# Mutating a nanobody against a cyanobacterial PLAT domain protein

The nanobody covers a surface of β-strands, the loops around them and a short stretch of helix, where aromatic side chains lie among polar and charged ones. This surface belongs to a PLAT domain-containing protein from Cyanophyceae, possibly shown as a single domain. All structures and outcomes here are computed predictions, and none comes from an experiment.

Target sequence: MRIKTVLKIIVTLIWSLSINNSVQAEGKKLIYESSRQGTDWKVYLLNKRFVKKLELGGESRRLYLIDLEVDSNYDGVTRQTNLVQCSTSKPFVAFKSDFEQQMAVIHVINLGGSPYGYNSGSHWIYWTVCHNLWQPWQYDLESRATRLGYTTELESEQIEIPYGLLQHLK

Starting nanobody: QVQLQESGGGLVQAGGSLRLSCAASAAIADFFFVGWYRQAPGKERAAAAAAYSNGSTYAADSVKGRFTISRDNAKNTVYLQMNSLKPEDTAVYYCAASMSPFMRNKYWGQGTQVTVSS

Structure prediction before any mutation:
Amino acid sequence: MRIKTVLKIIVTLIWSLSINNSVQAEGKKLIYESSRQGTDWKVYLLNKRFVKKLELGGESRRLYLIDLEVDSNYDGVTRQTNLVQCSTSKPFVAFKSDFEQQMAVIHVINLGGSPYGYNSGSHWIYWTVCHNLWQPWQYDLESRATRLGYTTELESEQIEIPYGLLQHLK
Amino acid sequence: QVQLQESGGGLVQAGGSLRLSCAASAAIADFFFVGWYRQAPGKERAAAAAAYSNGSTYAADSVKGRFTISRDNAKNTVYLQMNSLKPEDTAVYYCAASMSPFMRNKYWGQGTQVTVSS
């Protein structure tokens, strides 16, 4: 099953649910903070909601919607809703593209390996959401991912797709 | 703070070409996203073309085949090549960038005017 097909329905769900969830959030917990070229930001988890379980290739995959609050030195506080797939074979974090509002961006991550600069936040979000591991950089993540069943052959990917291609998810 | 400055706008006859430049104060290799937007008189600002950190590009249907985004990392400059210009392309063109998929607001330039006469 192609990842582009799976994500079409998921991004539509993100759009339809984001307004209600972001308004109702209470409390927050810091996932991580970062700085790049004088831009500083902190990412907080506001809530996590189970969406569905997928049975694929003998694996049970779990989908969550999460609401994030981002506080930056550029423009203050913003909020967004993201989709996370907890899977040992296809772990990913998905988010709404800023460009056309009709694009989704997906980070398929090499969990347990070293993050790249552009996807390190996706690694931290994934550990928090899928494994309840906060401040994960303080642990031996390679060993932990191996014990949890993640293969060392996972590759990092960034996939940009139009929302129209997400209708093929089942 | 990241600063973006557009240049290369001006008056051009229909069918002509222009190349817009966006100079960045930060390494454009560090941007997650960079793009060109335009705002025609009386209209909302709309996306024209974009480039992502993974090398992929996107163009709006209204300009596909006529506009090409490119970048020069060594000069920290993003380009928009605009060919076969039409009066409908008359707008203020803005460069925009973001540092992270989790920062929803972008850094914006001040804009450069493009006017296409018939």
């Amino acid at each position: 099953m192609r990842i582009k097909t799976v994500l079409k329905i998921i991004v539509t769900l993100i759009w339809s649910l984001s307004i209600n969830n972001s308004v109702q959030a209470e409390g927050k917990k810091l996932i991580y903070e970062s700085s790049r070229q004088g831009t500083d930001w902190k990412v907080y988890l506001l809530n996590k909601r189970f969406v569905k379980k997928l049975e694929l290739g003998g694996e049970s995959r779990r989908l969550y919607l999460i609401d994030l609050e981002v506080d930056s030195n550029y423009d203050g506080v913003t909020r967004q809703t993201n989709l996370v797939q907890c899977s040992t074979s296809k772990p990913f974090v998905a988010f709404k593209s800023d460009f056309e509002q009709q694009m989704a961006v997906i980070h398929v991550i090499n969990l347990g390996g070293s993050p790249y600069g552009y996807n390190s936040g996706s690694h931290w979000i994934y550990w928090t959401v899928c494994h309840n591991l906060w401040q994960p950089w303080q642990y031996d993540l390679e060993s932990r991912a191996t014990r949890l069943g993640y293969t060392t052959e996972l590759e990092s990917e960034q996939i940009e797709i139009p929302y129209g291609l997400l209708q093929h998810l089942k | 703070q990241v600063q973006l400055q557009e240049s290369g706008g001006g008056l051009v006859q229909a069918g002509g070409s222009l190349r817009l430049s966006c100079a960045a104060s930060a390494a454009i290799a560090d941007f997650f996203f960079v793009g060109w937007y335009r705002q025609a008189p009386g209209k909302e600002r709309a996306a024209a073309a974009a480039a992502y950190s993974n090398g992929s590009t996107y163009a709006a249907d209204s300009v596909k085949g006529r506009f090409t985004i490119s970048r020069d990392n060594a000069k920290n400059t993003v380009y928009l090549q605009m060919n076969s210009l039409k009066p409908e392309d008359t707008a203020v063109y803005y460069c925009a960038a973001s540092m992270s998929p989790f920062m929803r607001n972008k850094y914006w330039g001040q804009g450069t005017q493009v006017t296409v006469s018939s």

Numbering runs sequentially along each chain, without an antibody scheme. Every mutation is in the nanobody, and each variant is made from and compared with the parent, the best design so far.

## D30T

Problem: What happens when threonine replaces D30 in CDR1?

Solution: The variant scores far below the parent, which stays. D30 hydrogen-bonds to target Q37 and, through its backbone, to target R36. The variant cannot be placed reliably on the target, so the importance of aspartate's charge or shape is only an inference.

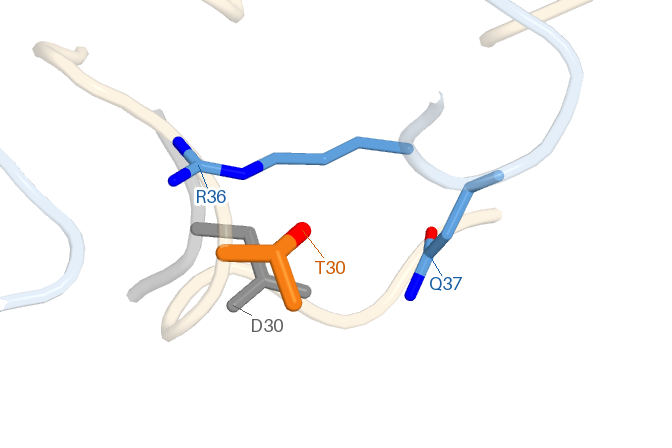
D30T near target R36 and Q37, with the old side chain gray, the new one orange and target residues blue. Each close-up shows one of several predicted models, with close polar atoms joined by dashes; the text goes by what most predictions agree on, which may be fewer bonds.

## N105F

Problem: How does the CDR3 mutation N105F fare?

Solution: Predicted affinity decreases sharply, and the mutation is dropped. N105 lies against target D75 and hydrogen-bonds to it. A phenyl ring cannot offer that bond and is a poor neighbor for a carboxylate, which may be why no dependable binding arrangement emerges.

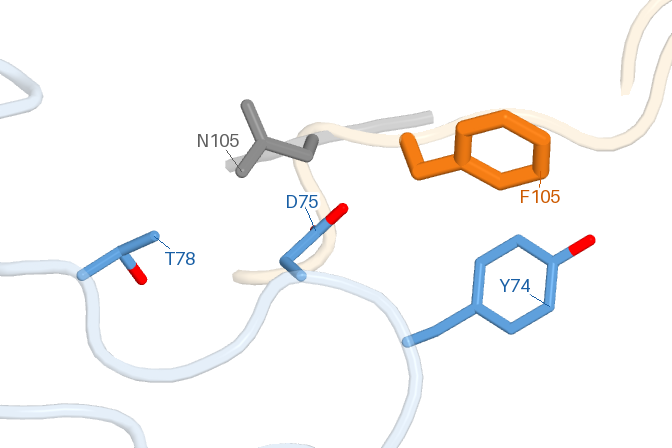
N105F with target Y74, D75 and T78.

## Y58F

Problem: What follows from Y58F, which removes a hydroxyl from CDR2?

Solution: It ranks far worse and is discarded. Y58 rests against target F99, as phenylalanine could in principle do too, yet the variant's placement is uncertain. The contacts do not explain why the hydroxyl matters.

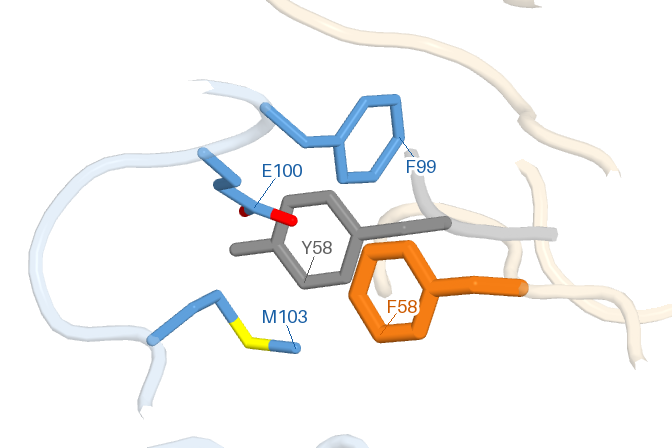
Y58F with target F99, E100 and M103.

## Y107D

Problem: What does Y107D do at the end of CDR3?

Solution: Predicted affinity decreases, so the parent stays. Y107 hydrogen-bonds to target T39 and packs against target Y74. Aspartate instead hydrogen-bonds to Y74, which apparently does not make up for the lost ring and reach, although other contacts also shift.

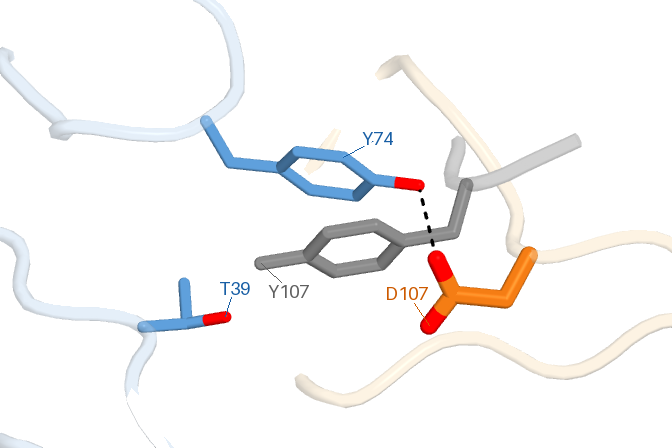
Y107D with target T39 and Y74.

## M99Q+R104S

Problem: How do M99Q and R104S fare together in CDR3?

Solution: The pair scores far below the parent and is dropped. M99 lies across target Q37, T39 and W41, while R104 touches target Q80 and hydrogen-bonds to the backbone of target K96. No trustworthy complex is predicted. Greater polarity at 99 or shorter reach at 104 could be responsible.

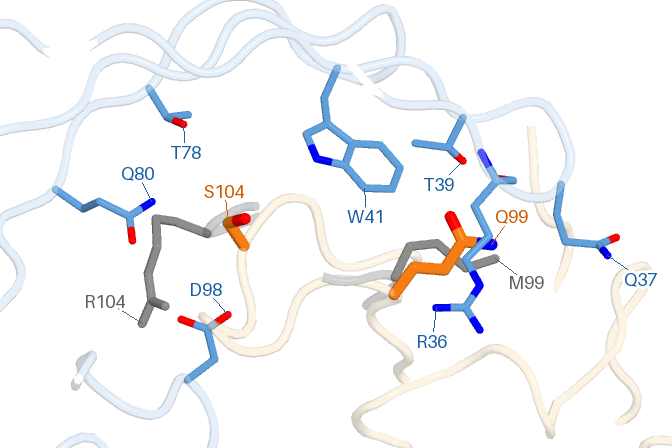
M99Q+R104S laid onto the parent's pose, with target residues including Q37, W41 and Q80.

## S53N+N105P

Problem: What comes of pairing S53N in CDR2 with N105P in CDR3?

Solution: This variant ranks worse and is not kept. N53 packs against target Y118, which serine only grazes. P105 makes a backbone hydrogen bond to target Y74 but gives up the bond to target D75. That loss would fit the N105F result, though neither mutation is isolated.

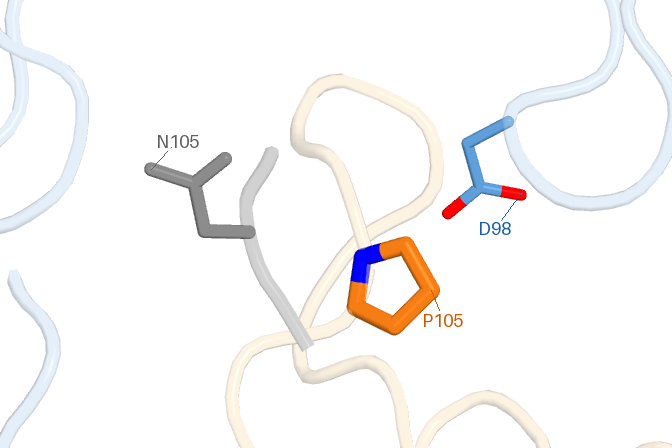
N105P with target D98, the parent laid onto the variant's pose.

## Y52T

Problem: What is the effect of Y52T in CDR2?

Solution: A steep decrease in predicted affinity rules it out. Y52 only brushes target S97, F99, V105, Q158 and E160, yet the variant has no reliable placement. These light contacts explain little; perhaps the ring fills space or supports neighboring loops.

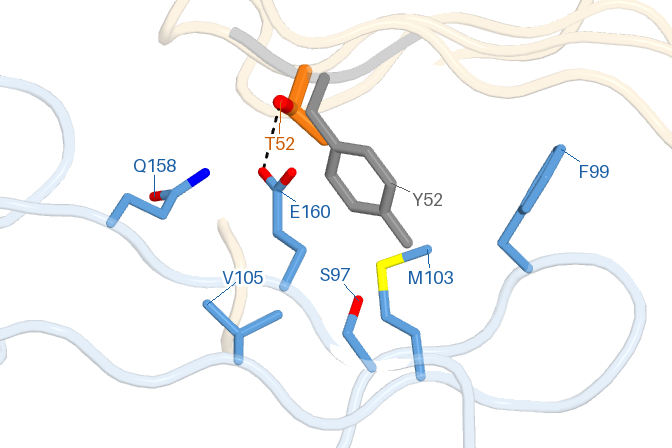
Y52T with target residues including F99, V105 and Q158.

## Y52S+P101Y

Problem: How does Y52S fare alongside P101Y in CDR3?

Solution: The variant scores far below the parent, which again stays. Position 52 loses its ring, and a bulky tyrosine replaces the rigid proline resting on target F95. The complex is too uncertain to read. Given Y52T, shrinking position 52 might be enough, so P101Y cannot be judged separately.

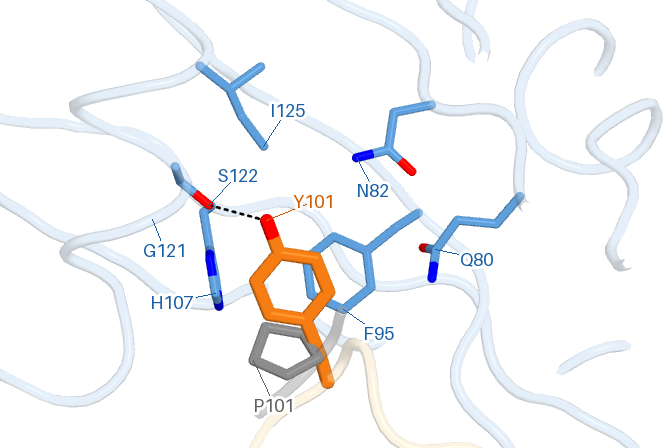
P101Y with target residues including F95, H107 and I125.

## F33Y

Problem: What follows from F33Y, which adds a hydroxyl to CDR1?

Solution: Predicted affinity increases greatly, and this variant becomes the parent. Y33 keeps phenylalanine's packing against target F99 and adds a hydrogen bond to target D98. Tyrosine seems well suited to a spot where an aromatic ring adjoins a carboxylate. Nearby, nanobody Y37 moves its hydrogen bond from the backbone of D98 to that of F99.

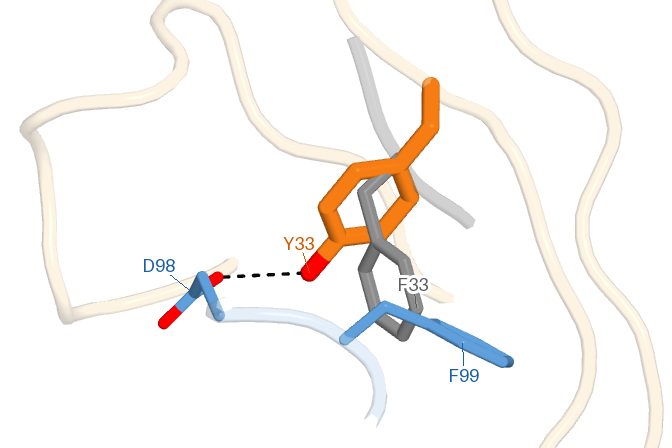
F33Y with target D98 and F99.

## N54S

Problem: What does N54S do in CDR2?

Solution: It ranks better and is carried forward with F33Y. In the parent, N54 touches target Y118; serine touches both Y118 and target Q158. Nanobody S56 also gains hydrogen bonds to target Q158 and E160, suggesting that the smaller residue lets the loop settle against this strand.

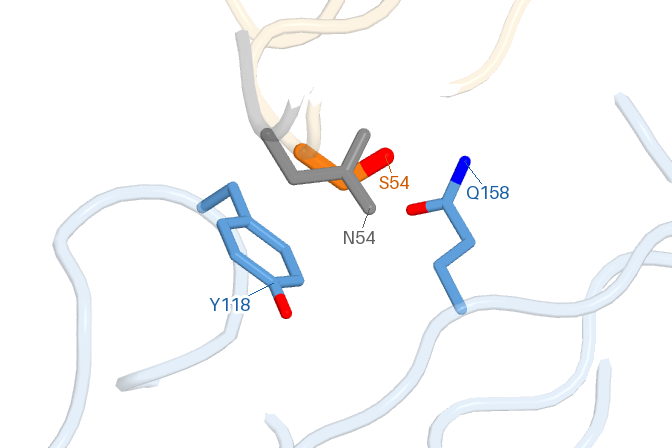
N54S with target Y118 and Q158.

## S54T+T57S

Problem: What happens when S54T and T57S are combined in CDR2?

Solution: Predicted affinity decreases markedly, and both are dropped. T54 still touches target Y118 and Q158, and position 57 still only skims target E160. However, nanobody S56 loses its bonds to Q158 and E160. Threonine's extra methyl at 54 may displace the loop, but T57S could contribute.

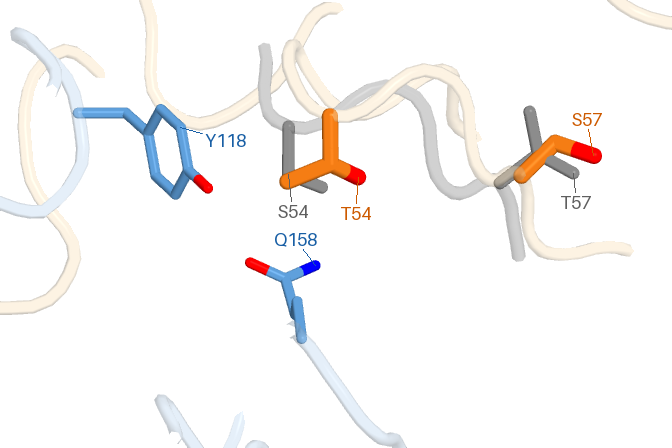
S54T+T57S with target Y118 and Q158.

## N105F with Y33 and S54

Problem: How does N105F fare in the current parent?

Solution: Once more it ranks far worse and is discarded. Here N105 packs against target Y74 and D75 and hydrogen-bonds to D75, whereas the phenylalanine variant has no credible docked structure. The repeat supports a preference for a small polar residue.

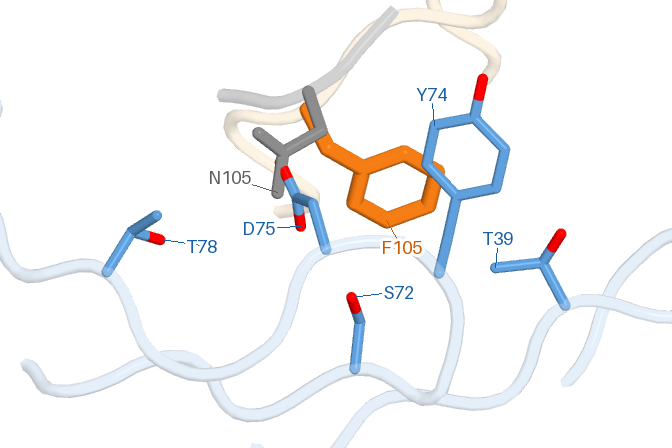
N105F with target residues including Y74, D75 and T78.

## S54W

Problem: What does tryptophan do in place of S54 in CDR2?

Solution: S54W scores far below the parent, so serine stays. W54 reaches target V105 as well as Y118 and Q158. Meanwhile, nanobody F32 loses contact with target H107 and Q158, and nanobody D30 loses its bond to target Q37. The large ring probably pushes CDR1 out of place.

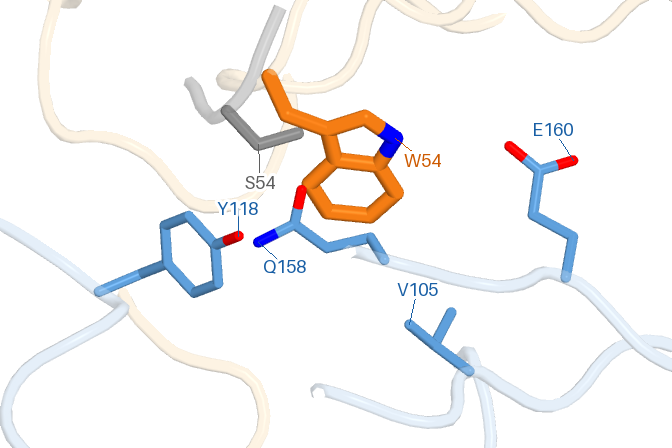
S54W with target V105, Y118, Q158 and E160.

## F32Y+S53E

Problem: What comes of F32Y in CDR1 together with S53E in CDR2?

Solution: Predicted affinity increases, and both mutations join the parent. F32 packs against target F95, H107 and Q158; Y32 hydrogen-bonds to H107 and Q158 and packs against H107 and target Y118. Where S53 merely grazes Y118, E53 lies against it and forms a salt bridge with target R36. This variant alone cannot apportion the credit.

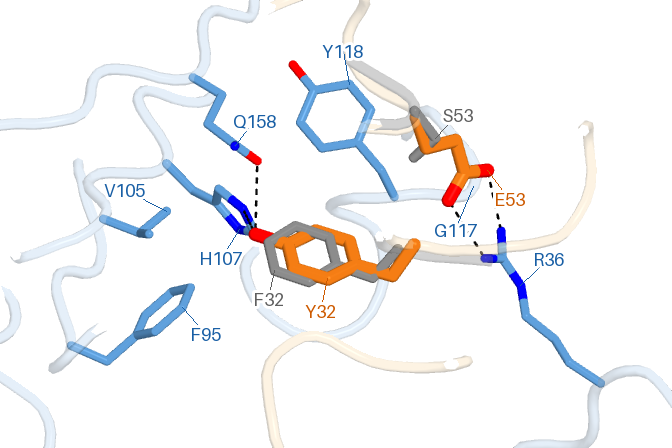
F32Y+S53E with target residues including R36, H107, Y118 and Q158.

## Y32L+F102Q

Problem: How does Y32L in CDR1 fare with F102Q in CDR3?

Solution: The pair ranks far worse and is not kept. Leucine loses the bonds to target H107 and Q158 and makes only glancing contact. F102 packs against target Q80, F95, G121 and I125. Glutamine keeps I125 and the backbone bond to Q80, but leaves F95 and G121, meeting V43 and Y32 of the target instead. Losing either ring could be costly.

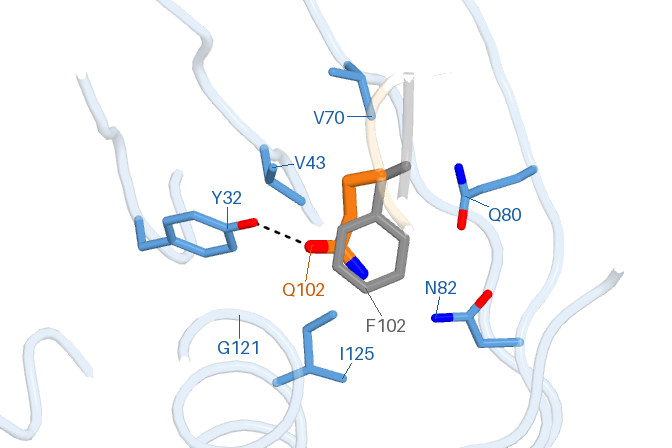
F102Q with target residues including Y32, V43, Q80 and I125.

## Y32Q

Problem: What is the effect of Y32Q alone in CDR1?

Solution: It scores below the parent, so tyrosine stays. Glutamine hydrogen-bonds to target D98, abandoning tyrosine's contacts with target H107, Y118 and Q158. Nanobody P101 and F102 also lose contact with target H107 and F95, respectively. Polarity without the ring appears insufficient.

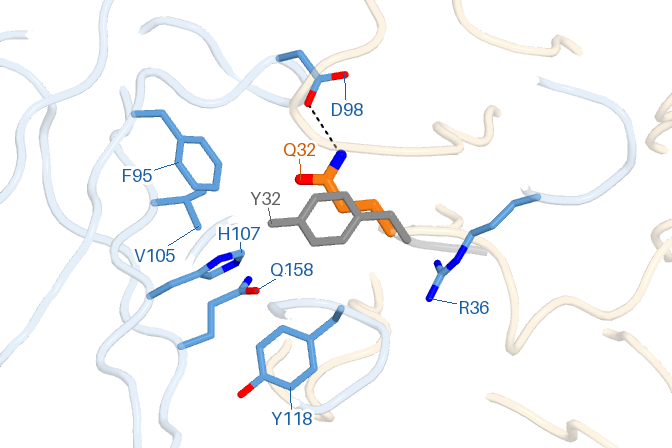
Y32Q with target residues including D98, H107, Y118 and Q158.

## E53S

Problem: What happens when E53S restores the original serine in CDR2?

Solution: Predicted affinity is essentially unchanged, and the parent keeps E53. The salt bridge to target R36 disappears and contact with target Y118 fades. This points to F32Y as the source of the earlier gain. The salt bridge may add little because pairing charges costs them their contact with water.

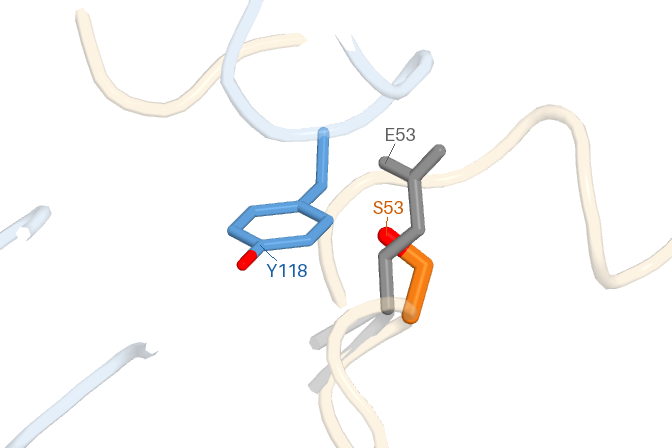
E53S with target Y118, the parent laid onto the variant's pose.

## T57V

Problem: What does T57V do in CDR2?

Solution: It ranks about level with the parent, which stays. Threonine and the similarly shaped valine both just skim target E160, so the hydroxyl seems dispensable. This hints that S54T drove the decrease with S54T+T57S, although serine at 57 is never tested alone.

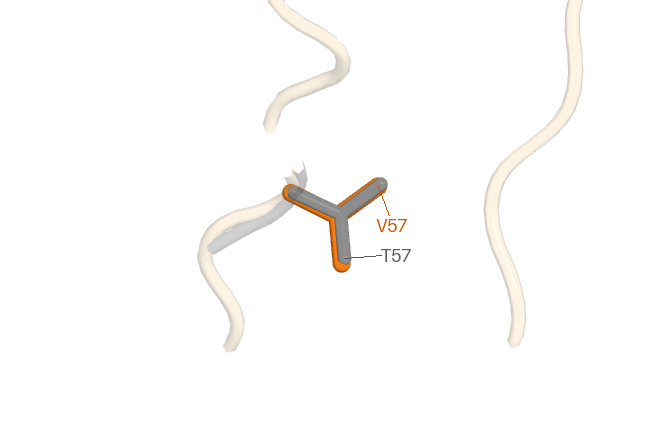
T57V, with no target residue close enough to be drawn.

## The final design

The best design carries F32Y+F33Y+S53E+N54S. It ranks far better than the starting nanobody, and its interface is predicted with confidence.

Final nanobody: QVQLQESGGGLVQAGGSLRLSCAASAAIADFYYVGWYRQAPGKERAAAAAAYESGSTYAADSVKGRFTISRDNAKNTVYLQMNSLKPEDTAVYYCAASMSPFMRNKYWGQGTQVTVSS

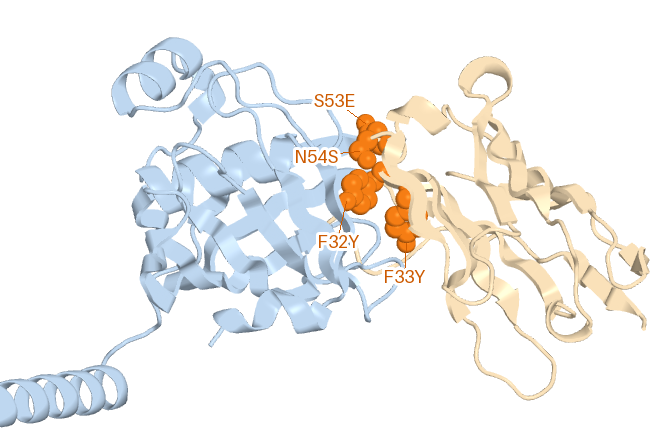
The whole final complex, with the target pale blue, the nanobody pale orange and side chains that differ from the start as orange spheres.

## What this target wants from a binder

The predictions favor aromatic rings that also hydrogen-bond. Nanobody Y33 pairs with target D98 and F99, Y32 with target H107, Y118 and Q158, and Y107 with target T39 and Y74. They also favor keeping Y52 and Y58, for less evident reasons.

Small polar residues are preferred elsewhere: serine at nanobody position 54, which seems to let S56 reach target Q158 and E160, and asparagine at 105 beside target D75. Aspartate is preferred to threonine at 30, near target R36 and Q37.

In CDR3, M99, P101 and F102 supply nonpolar packing, the latter two against target F95, while R104 lies near target T78 and R79. These are sensible to retain, though each is changed only within a pair. Positions 53 and 57 tolerate serine and valine, respectively.

The predictions argue against bulky rings at 54 or 105, against removing the interface tyrosines' rings, and against assuming that an added contact, even a salt bridge, improves a design.